# Designing a minibinder for a DUF3305 protein

The target, a DUF3305 domain-containing protein from Gammaproteobacteria: MQQLDEHKLLQKDESIWPIAFRLVSEEKQVGRWTTLSWTIEDVVLYDQDRVHEIDESKGSYERLLTLYRDERTDYRFNLSSQDPHLFIVCEEENEQLSPLLITAAQSVASSYMDGDYQVLHIKTPLPVQAWMEAFIGRHGELIEFKRKRCKDKKGRSSGN

The starting binder, 89 residues long: QKEFEAFRKNKLSSETADDFLKRLKRYLKKFKKRSKDGYGYRYSMNYFEYVNNVKQIANHLIRKYDKTKDKEYLEELEEFLDRIEAQLR

Predicted structure:
């Protein structure tokens, strides 16, 4: 096997935080329909002093939450909301979900919403919120041109 | 026999299932557009939760049809699509 630097896979730094979680399903009745509902449980942030086991055959996963400088506007929007979230984009195959990516950027997550994906979400843990603030602080607030800034709820905008 | 013969069999074929998937995709695009102004891609968490539920219901019915070939699942899917499309108007 190739010489893989395990430190890179399990290391947290200024822009990468490994996050472990479990995808859990249960049957849910919605009106007359029974469906398979998916949730995210057992969220664990990487910590050098903790050992956790990842077994994808049991629905446990680890994905790298990565911050990008170009996404700082989305991070500020997320952090300024009453309920900051992280998004986990999943693919479905044979009634099983597998995570494709995790992101703090709503623009990334929403690009999957009208396609064949399940976009799950969790509340952004407070340590992750602070980490995102530090990232914005180190790289500065994104200076936006008119077309790059979202004209989100300007008075002329209709939300419906 | 019964009136299933012409209507149900033609409307609930594999081609009909593909037509329902196209209706779903069209609905999701329209709903996304109405859920946000065109200046950005900002959505409430209710948007994400609702769309996931819609997808999960529709996908479940399609998978049940694919496994059983019981056209009742396509009838349920049509009823579901009718309901959510009516709410969009």

The site included a helical face of the target (Gln106 to Asp114), neighboring strands bearing Phe87, Val119 and His121, and a hairpin around Trp33. The binder met it with helix 3, the preceding loop, and parts of helices 2 and 4. All structures and binding effects were computed rather than measured. Each candidate was built on the current lead, initially the starting binder, and compared with it.

## 1. M45F, N52S, K55Y

In binder helix 3, Met45 packed against the target's His85, Phe87 and His121. Asn52 hydrogen-bonded to the target backbone at Val119, and Lys55 to that at Tyr112, Met113, Gly115 and Tyr117.

The swaps were predicted to impair binding severely and were dropped. No reliable binding mode emerged, leaving the cause open, although tyrosine cannot supply lysine's charged amine.

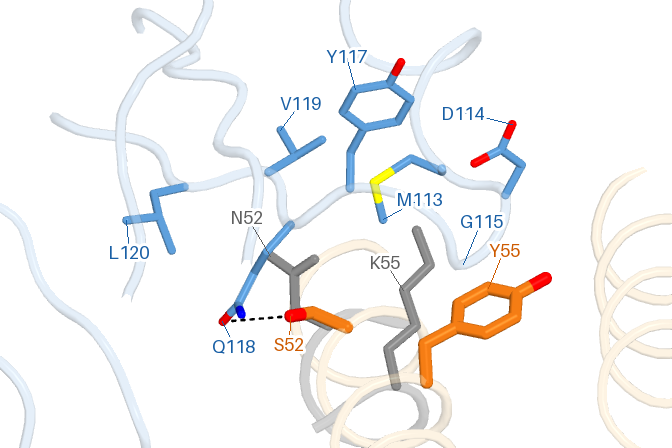
K55Y and N52S near target Met113, Gly115 and Val119, with old side chains gray, new ones orange and target residues blue. Dashes in these pictures mark polar contacts in a single prediction; the text follows the consensus of the predictions, so the two can differ.

## 2. M45Y, N52I

Binder Met45, beside the target's aromatic rings, and Asn52, bonded to its Val119 backbone, were changed again.

This candidate ranked far worse, and the model could not place it with confidence. Tyrosine may have been too bulky, and isoleucine's side chain cannot hydrogen-bond, but neither effect was isolated.

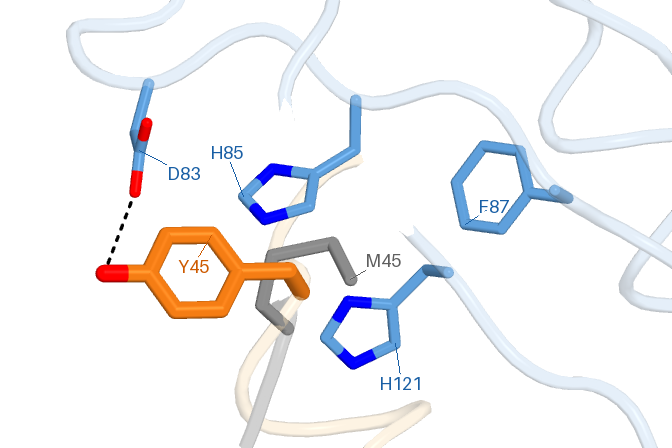
M45Y beside target His85, Phe87 and His121.

## 3. K29E, K55R, R63L

Lys29, in binder helix 2, rested on target Asp114. In helix 3, Lys55 bonded to the backbone nearby, and Arg63 formed salt bridges with target Glu92 and Glu95.

Predicted binding weakened sharply, so the lead stood. Glu29 made no lasting contact, Leu63 merely packed on Glu95, and Arg55 kept bonds only to Met113 and Gly115. Removing positive charge near acidic target residues probably contributed.

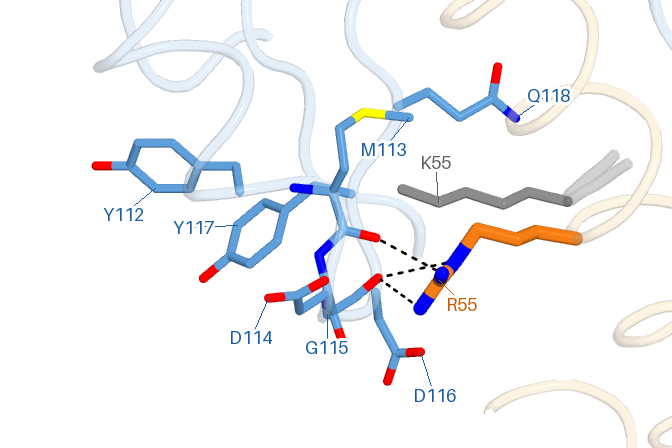
K55R with the target segment from Tyr112 to Gln118.

## 4. G38A, H60R

Gly38, in the binder's loop, had no persistent target contact. His60, in helix 3, lay against target Thr34 and Thr35 and bonded to the Thr34 backbone.

The pair ranked better and became the current lead. Arg60 formed salt bridges with target Glu27 and Glu95 while still bonding to Thr34. Its length and charge offer the likeliest explanation, though Ala38, still out of contact, might have stiffened the loop.

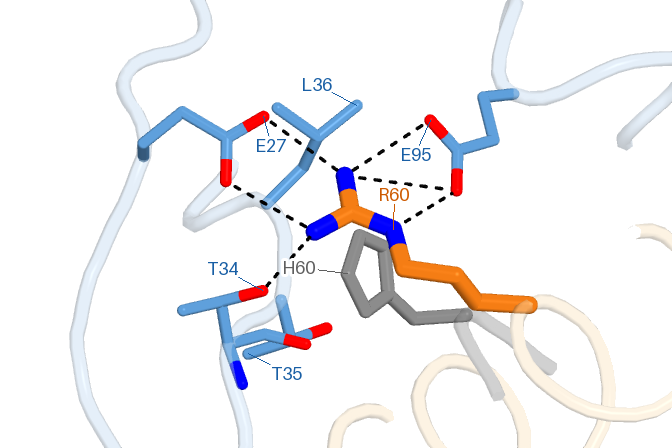
H60R among target Glu27, Thr34, Thr35 and Glu95.

## 5. M45P, N53Y

In binder helix 3, Met45 touched target His85, Phe87 and His121, while Asn53 hydrogen-bonded to target Lys28.

The result was inferior by the score and was discarded. Tyr53 kept the bond and added packing on Lys28, Thr35 and Ser37, but Pro45 lost Phe87, and the binder's loop lost contacts with target Phe77 and Gln106. Proline's short, rigid ring may have unsettled this end of the interface.

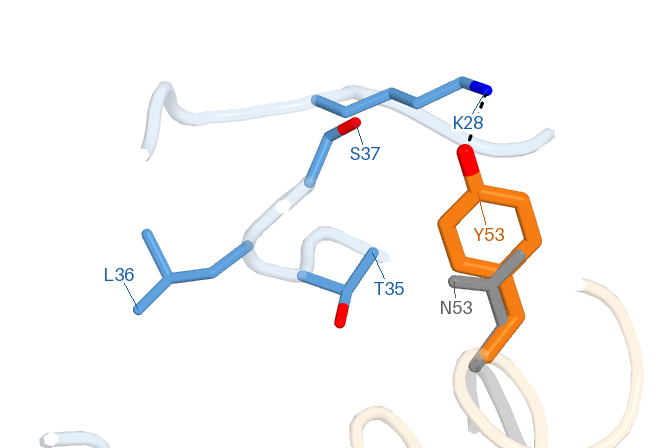
N53Y beside target Lys28, Thr35 and Ser37.

## 6. K55R, R60S, E79S

Binder Lys55 bonded to the target backbone at Met113, Gly115 and Tyr117, and Arg60 bridged target Glu27 and Glu95. Glu79, in helix 4, paired with target Arg32 and touched Trp33.

These swaps were computed to be unfavorable and were not kept. The binder shifted, Arg55 lost Met113, Ser79 lost contact, and Ser60 bonded to the Leu36 backbone instead of the glutamates. The missing salt bridges at position 60 were a plausible cause.

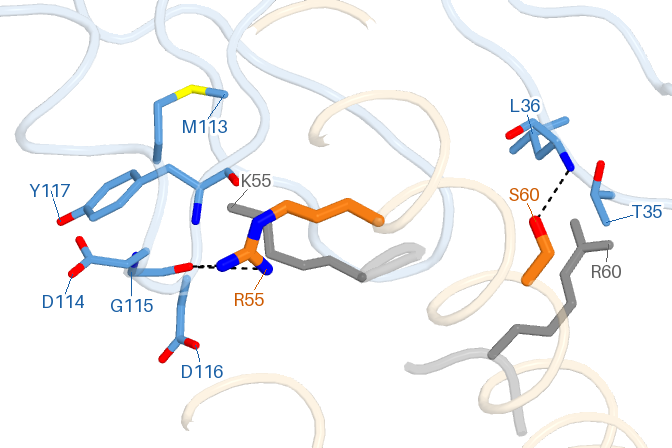
K55R and R60S near target Gly115, Tyr117, Thr35 and Leu36.

## 7. F48M, R83V

Phe48, in binder helix 3, nestled among target Phe87, Gln106, Ala109, Ser110, Met113 and Val119. Arg83, in helix 4, leaned on target Trp33.

A large loss of binding was predicted, and the lead stayed. Val83 still touched Trp33, but Met48 no longer reached Ala109, Ser110 or Val119. A slender chain probably filled this largely hydrophobic pocket less well than a ring.

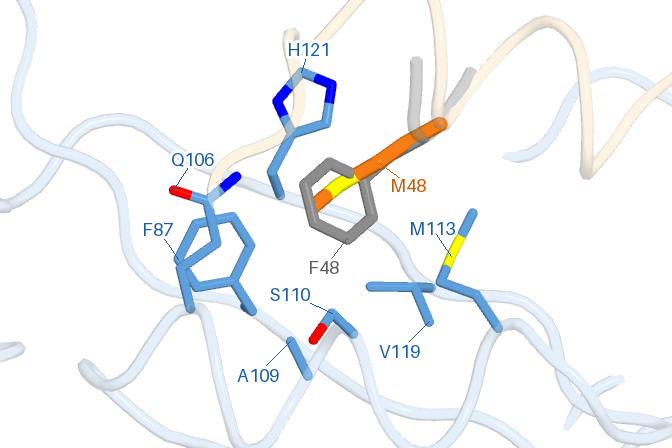
F48M amid target Phe87, Gln106, Met113 and Val119.

## 8. F48A, L61V

Binder Phe48 occupied that same pocket, whereas Leu61, farther along helix 3, only grazed target Trp33.

The candidate ranked much worse. Ala48 scarcely reached Met113 and Val119, and the binder moved. Since Val61 grazed Trp33 much as leucine had, the emptied pocket was the likelier cause.

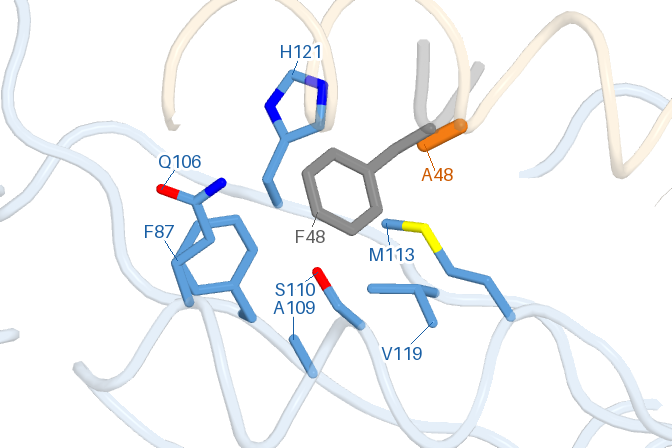
F48A amid target Phe87, Ala109, Met113 and Val119.

## 9. K32E, Y41F, N52D

Lys32, in binder helix 2, paired with target Asp114 and bonded to the Ser110 backbone. The loop's Tyr41 lay on target Phe77, while Asn52 engaged target Gln118 and Val119.

Binding was predicted to weaken greatly, and the swaps were rejected. Phe41 spread its contacts as far as His85 and Phe87, but Asp52 lost the backbone bond to Gln118, and Glu32 only brushed Ser110. Reversing the charge beside Asp114 may have outweighed any gain in packing.

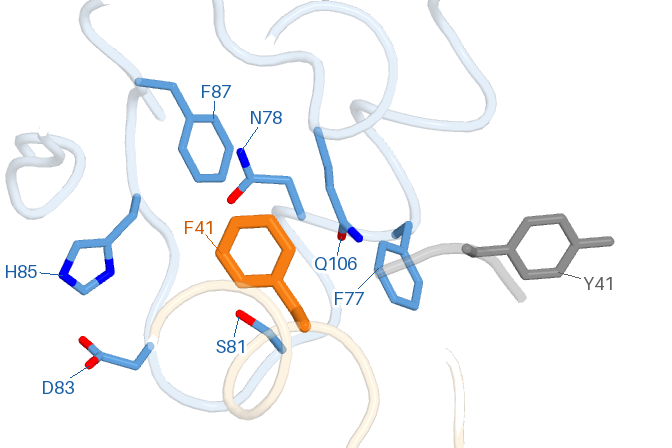
Y41F near target Phe77, His85 and Phe87, with the old binder laid onto the new pose.

## 10. F48I, N52W

Binder Phe48 sat between target Phe87 and Met113, and Asn52, a helical turn away, bonded to target Gln118 and Val119.

This pair was far inferior by the score. Ile48 lost Gln106, Ala109 and Ser110, while Trp52 turned toward target Leu36, Trp38 and Leu97 as the binder shifted. An underfilled pocket and an oversized neighbor could both have contributed.

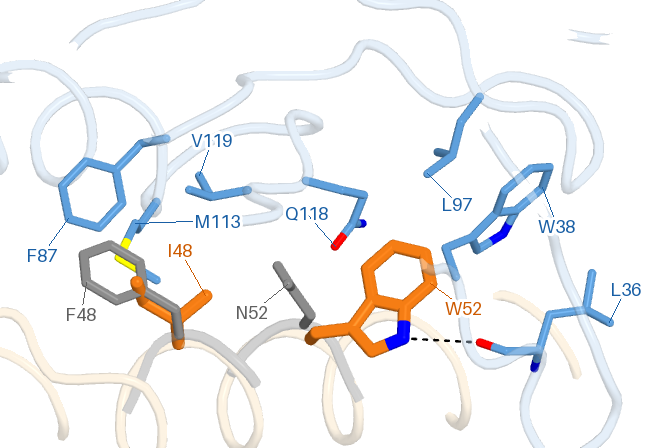
F48I and N52W with target Phe87, Met113, Leu36 and Trp38.

## 11. Y43L, N53E, E79A

The binder's loop residue Tyr43 packed on target Gln106 and Ser110 and bonded to Gln106 through its backbone. Asn53 bonded to target Lys28, and Glu79 paired with target Arg32.

The swaps were predicted to improve binding, giving a new current lead. Glu53 formed a salt bridge with Lys28 and packed on Val30, plausibly driving the gain. Leu43 kept only the backbone bond and Ala79 made little contact, suggesting that the old side chains there were dispensable.

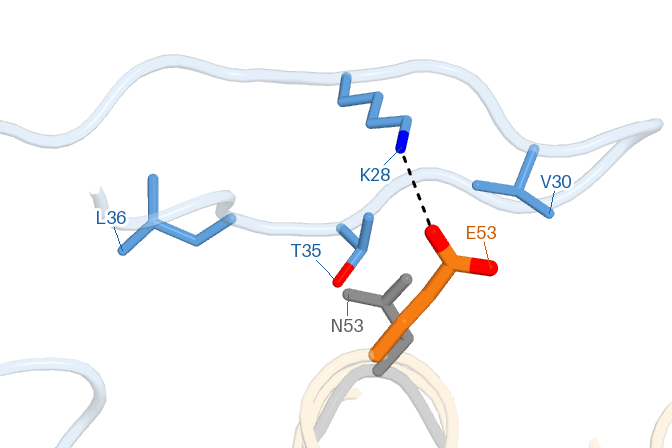
N53E beside target Lys28 and Val30.

## 12. M45L, E49D, F80Y

Binder Met45 packed on target His85, Phe87 and His121, Glu49 bonded to that same His121, and Phe80, in helix 4, rested on target Trp33.

The ranking was essentially unchanged, so the lead was retained. Each new residue kept its predecessor's contacts, presumably because each preserved the aliphatic, acidic or aromatic character.

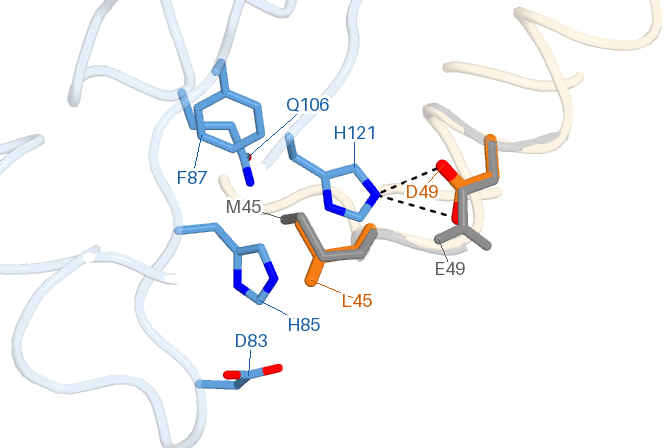
M45L and E49D near target His85, Phe87 and His121.

## 13. S35D, M45L, I57L

Ser35, in binder helix 2, had no regular target partner. Met45 lay against the target's His85, Phe87 and His121, and Ile57, in helix 3, against its Val30, Trp33 and Thr35.

The combination ranked worse and was set aside. Both leucines kept the packing and Asp35 stayed out of contact, though binder Lys32, Gln56 and Arg60 lost some interactions. Leu45 had appeared tolerated before, pointing to the other swaps, but the contacts gave no clear explanation.

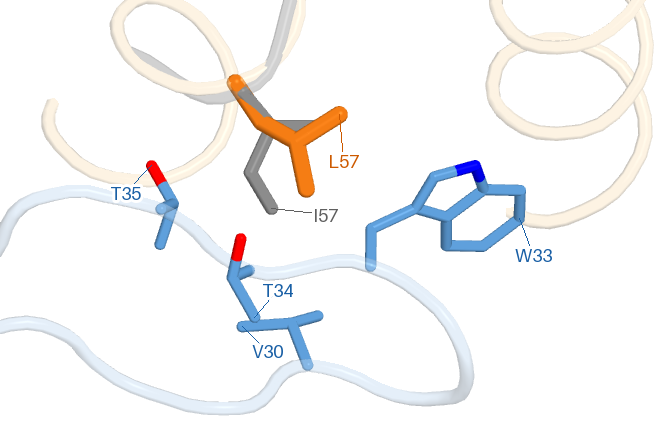
I57L against target Val30, Trp33 and Thr35.

## 14. V51F, R60K

In binder helix 3, Val51 touched target Met113, while Arg60 engaged target Glu27, Glu95, Thr34 and Thr35.

This pair was computed to be strongly unfavorable. Lys60 bonded only to the Thr34 backbone, suggesting that charge without arginine's reach and broad tip was insufficient. Phe51 still touched Met113 but may have crowded binder Tyr47, which lost that contact.

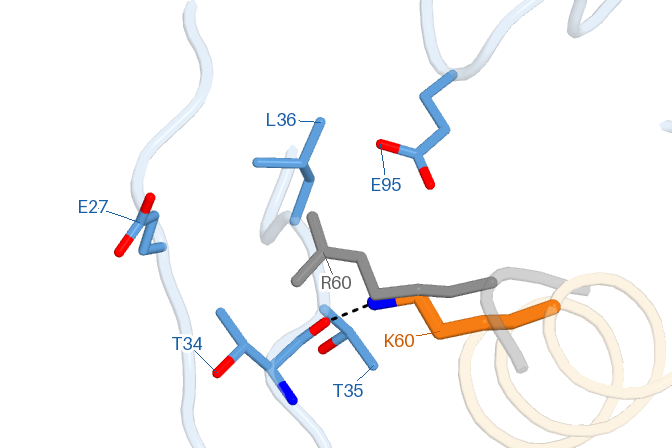
R60K among target Glu27, Thr34 and Glu95.

## 15. R42Y, L61Y

Arg42, in the binder's loop, packed on target Phe77 and bonded to its backbone. Leu61 lightly touched target Trp33.

The swaps were predicted to impair binding and were dropped. Tyr61 packed more fully on Trp33, but Tyr42 left Phe77 for Gln106, perhaps costing the loop an anchor.

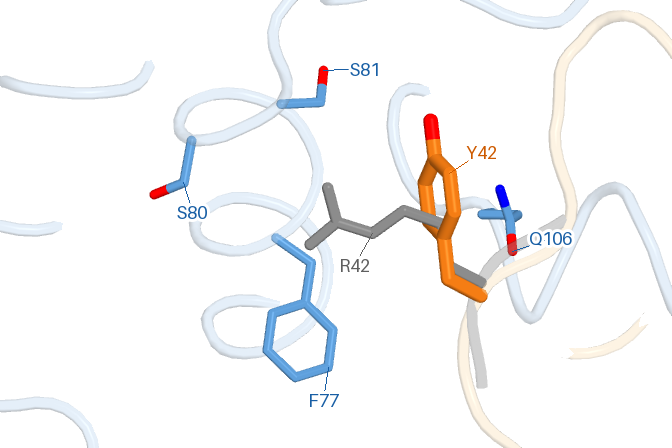
R42Y near target Phe77 and Gln106.

## The resulting design

Candidate 11 was the best overall, carrying G38A, Y43L, N53E, H60R and E79A. It ranked better than the start, and its interface was predicted with confidence.

Its sequence: QKEFEAFRKNKLSSETADDFLKRLKRYLKKFKKRSKDAYGYRLSMNYFEYVNEVKQIANRLIRKYDKTKDKEYLEELEAFLDRIEAQLR

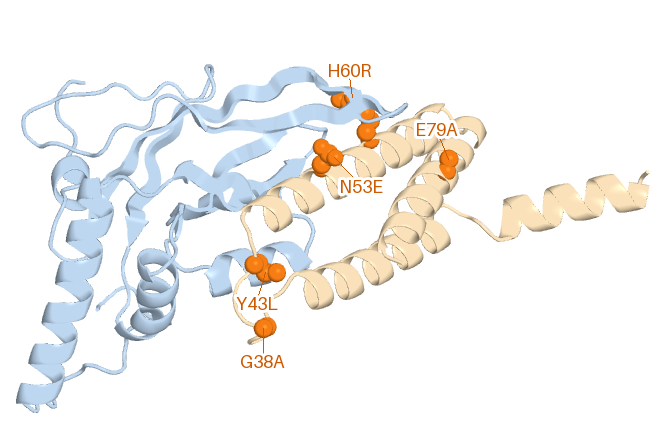
The whole final complex, with the target pale blue, the binder pale orange and the side chains that differ from the start as orange spheres.

## What this target wants

Because swaps always came in groups, these preferences are inferences. The predictions favored a hydrophobic core on binder helix 3: Phe48 in the pocket lined by target Phe87, Met113 and Val119, methionine or leucine at 45, a small Val51 against target Met113, and Ile57 against the hairpin.

Around that core, they favored matched polar partners. Binder Asn52 and Lys55 bonded to the target's backbone, as did Arg42 in the loop. Binder Arg60 spanned target Glu27 and Glu95, while binder Glu53, Lys32 and Arg63 paired with target Lys28, Asp114 and Glu92, respectively. Binder positions 43, 49, 79 and 80 appeared more forgiving.

The predictions argued against replacing the ring at 48, putting aromatics or proline at 45, substituting Asn52 or Lys55, shortening Arg60, and placing negative charge near target Asp114.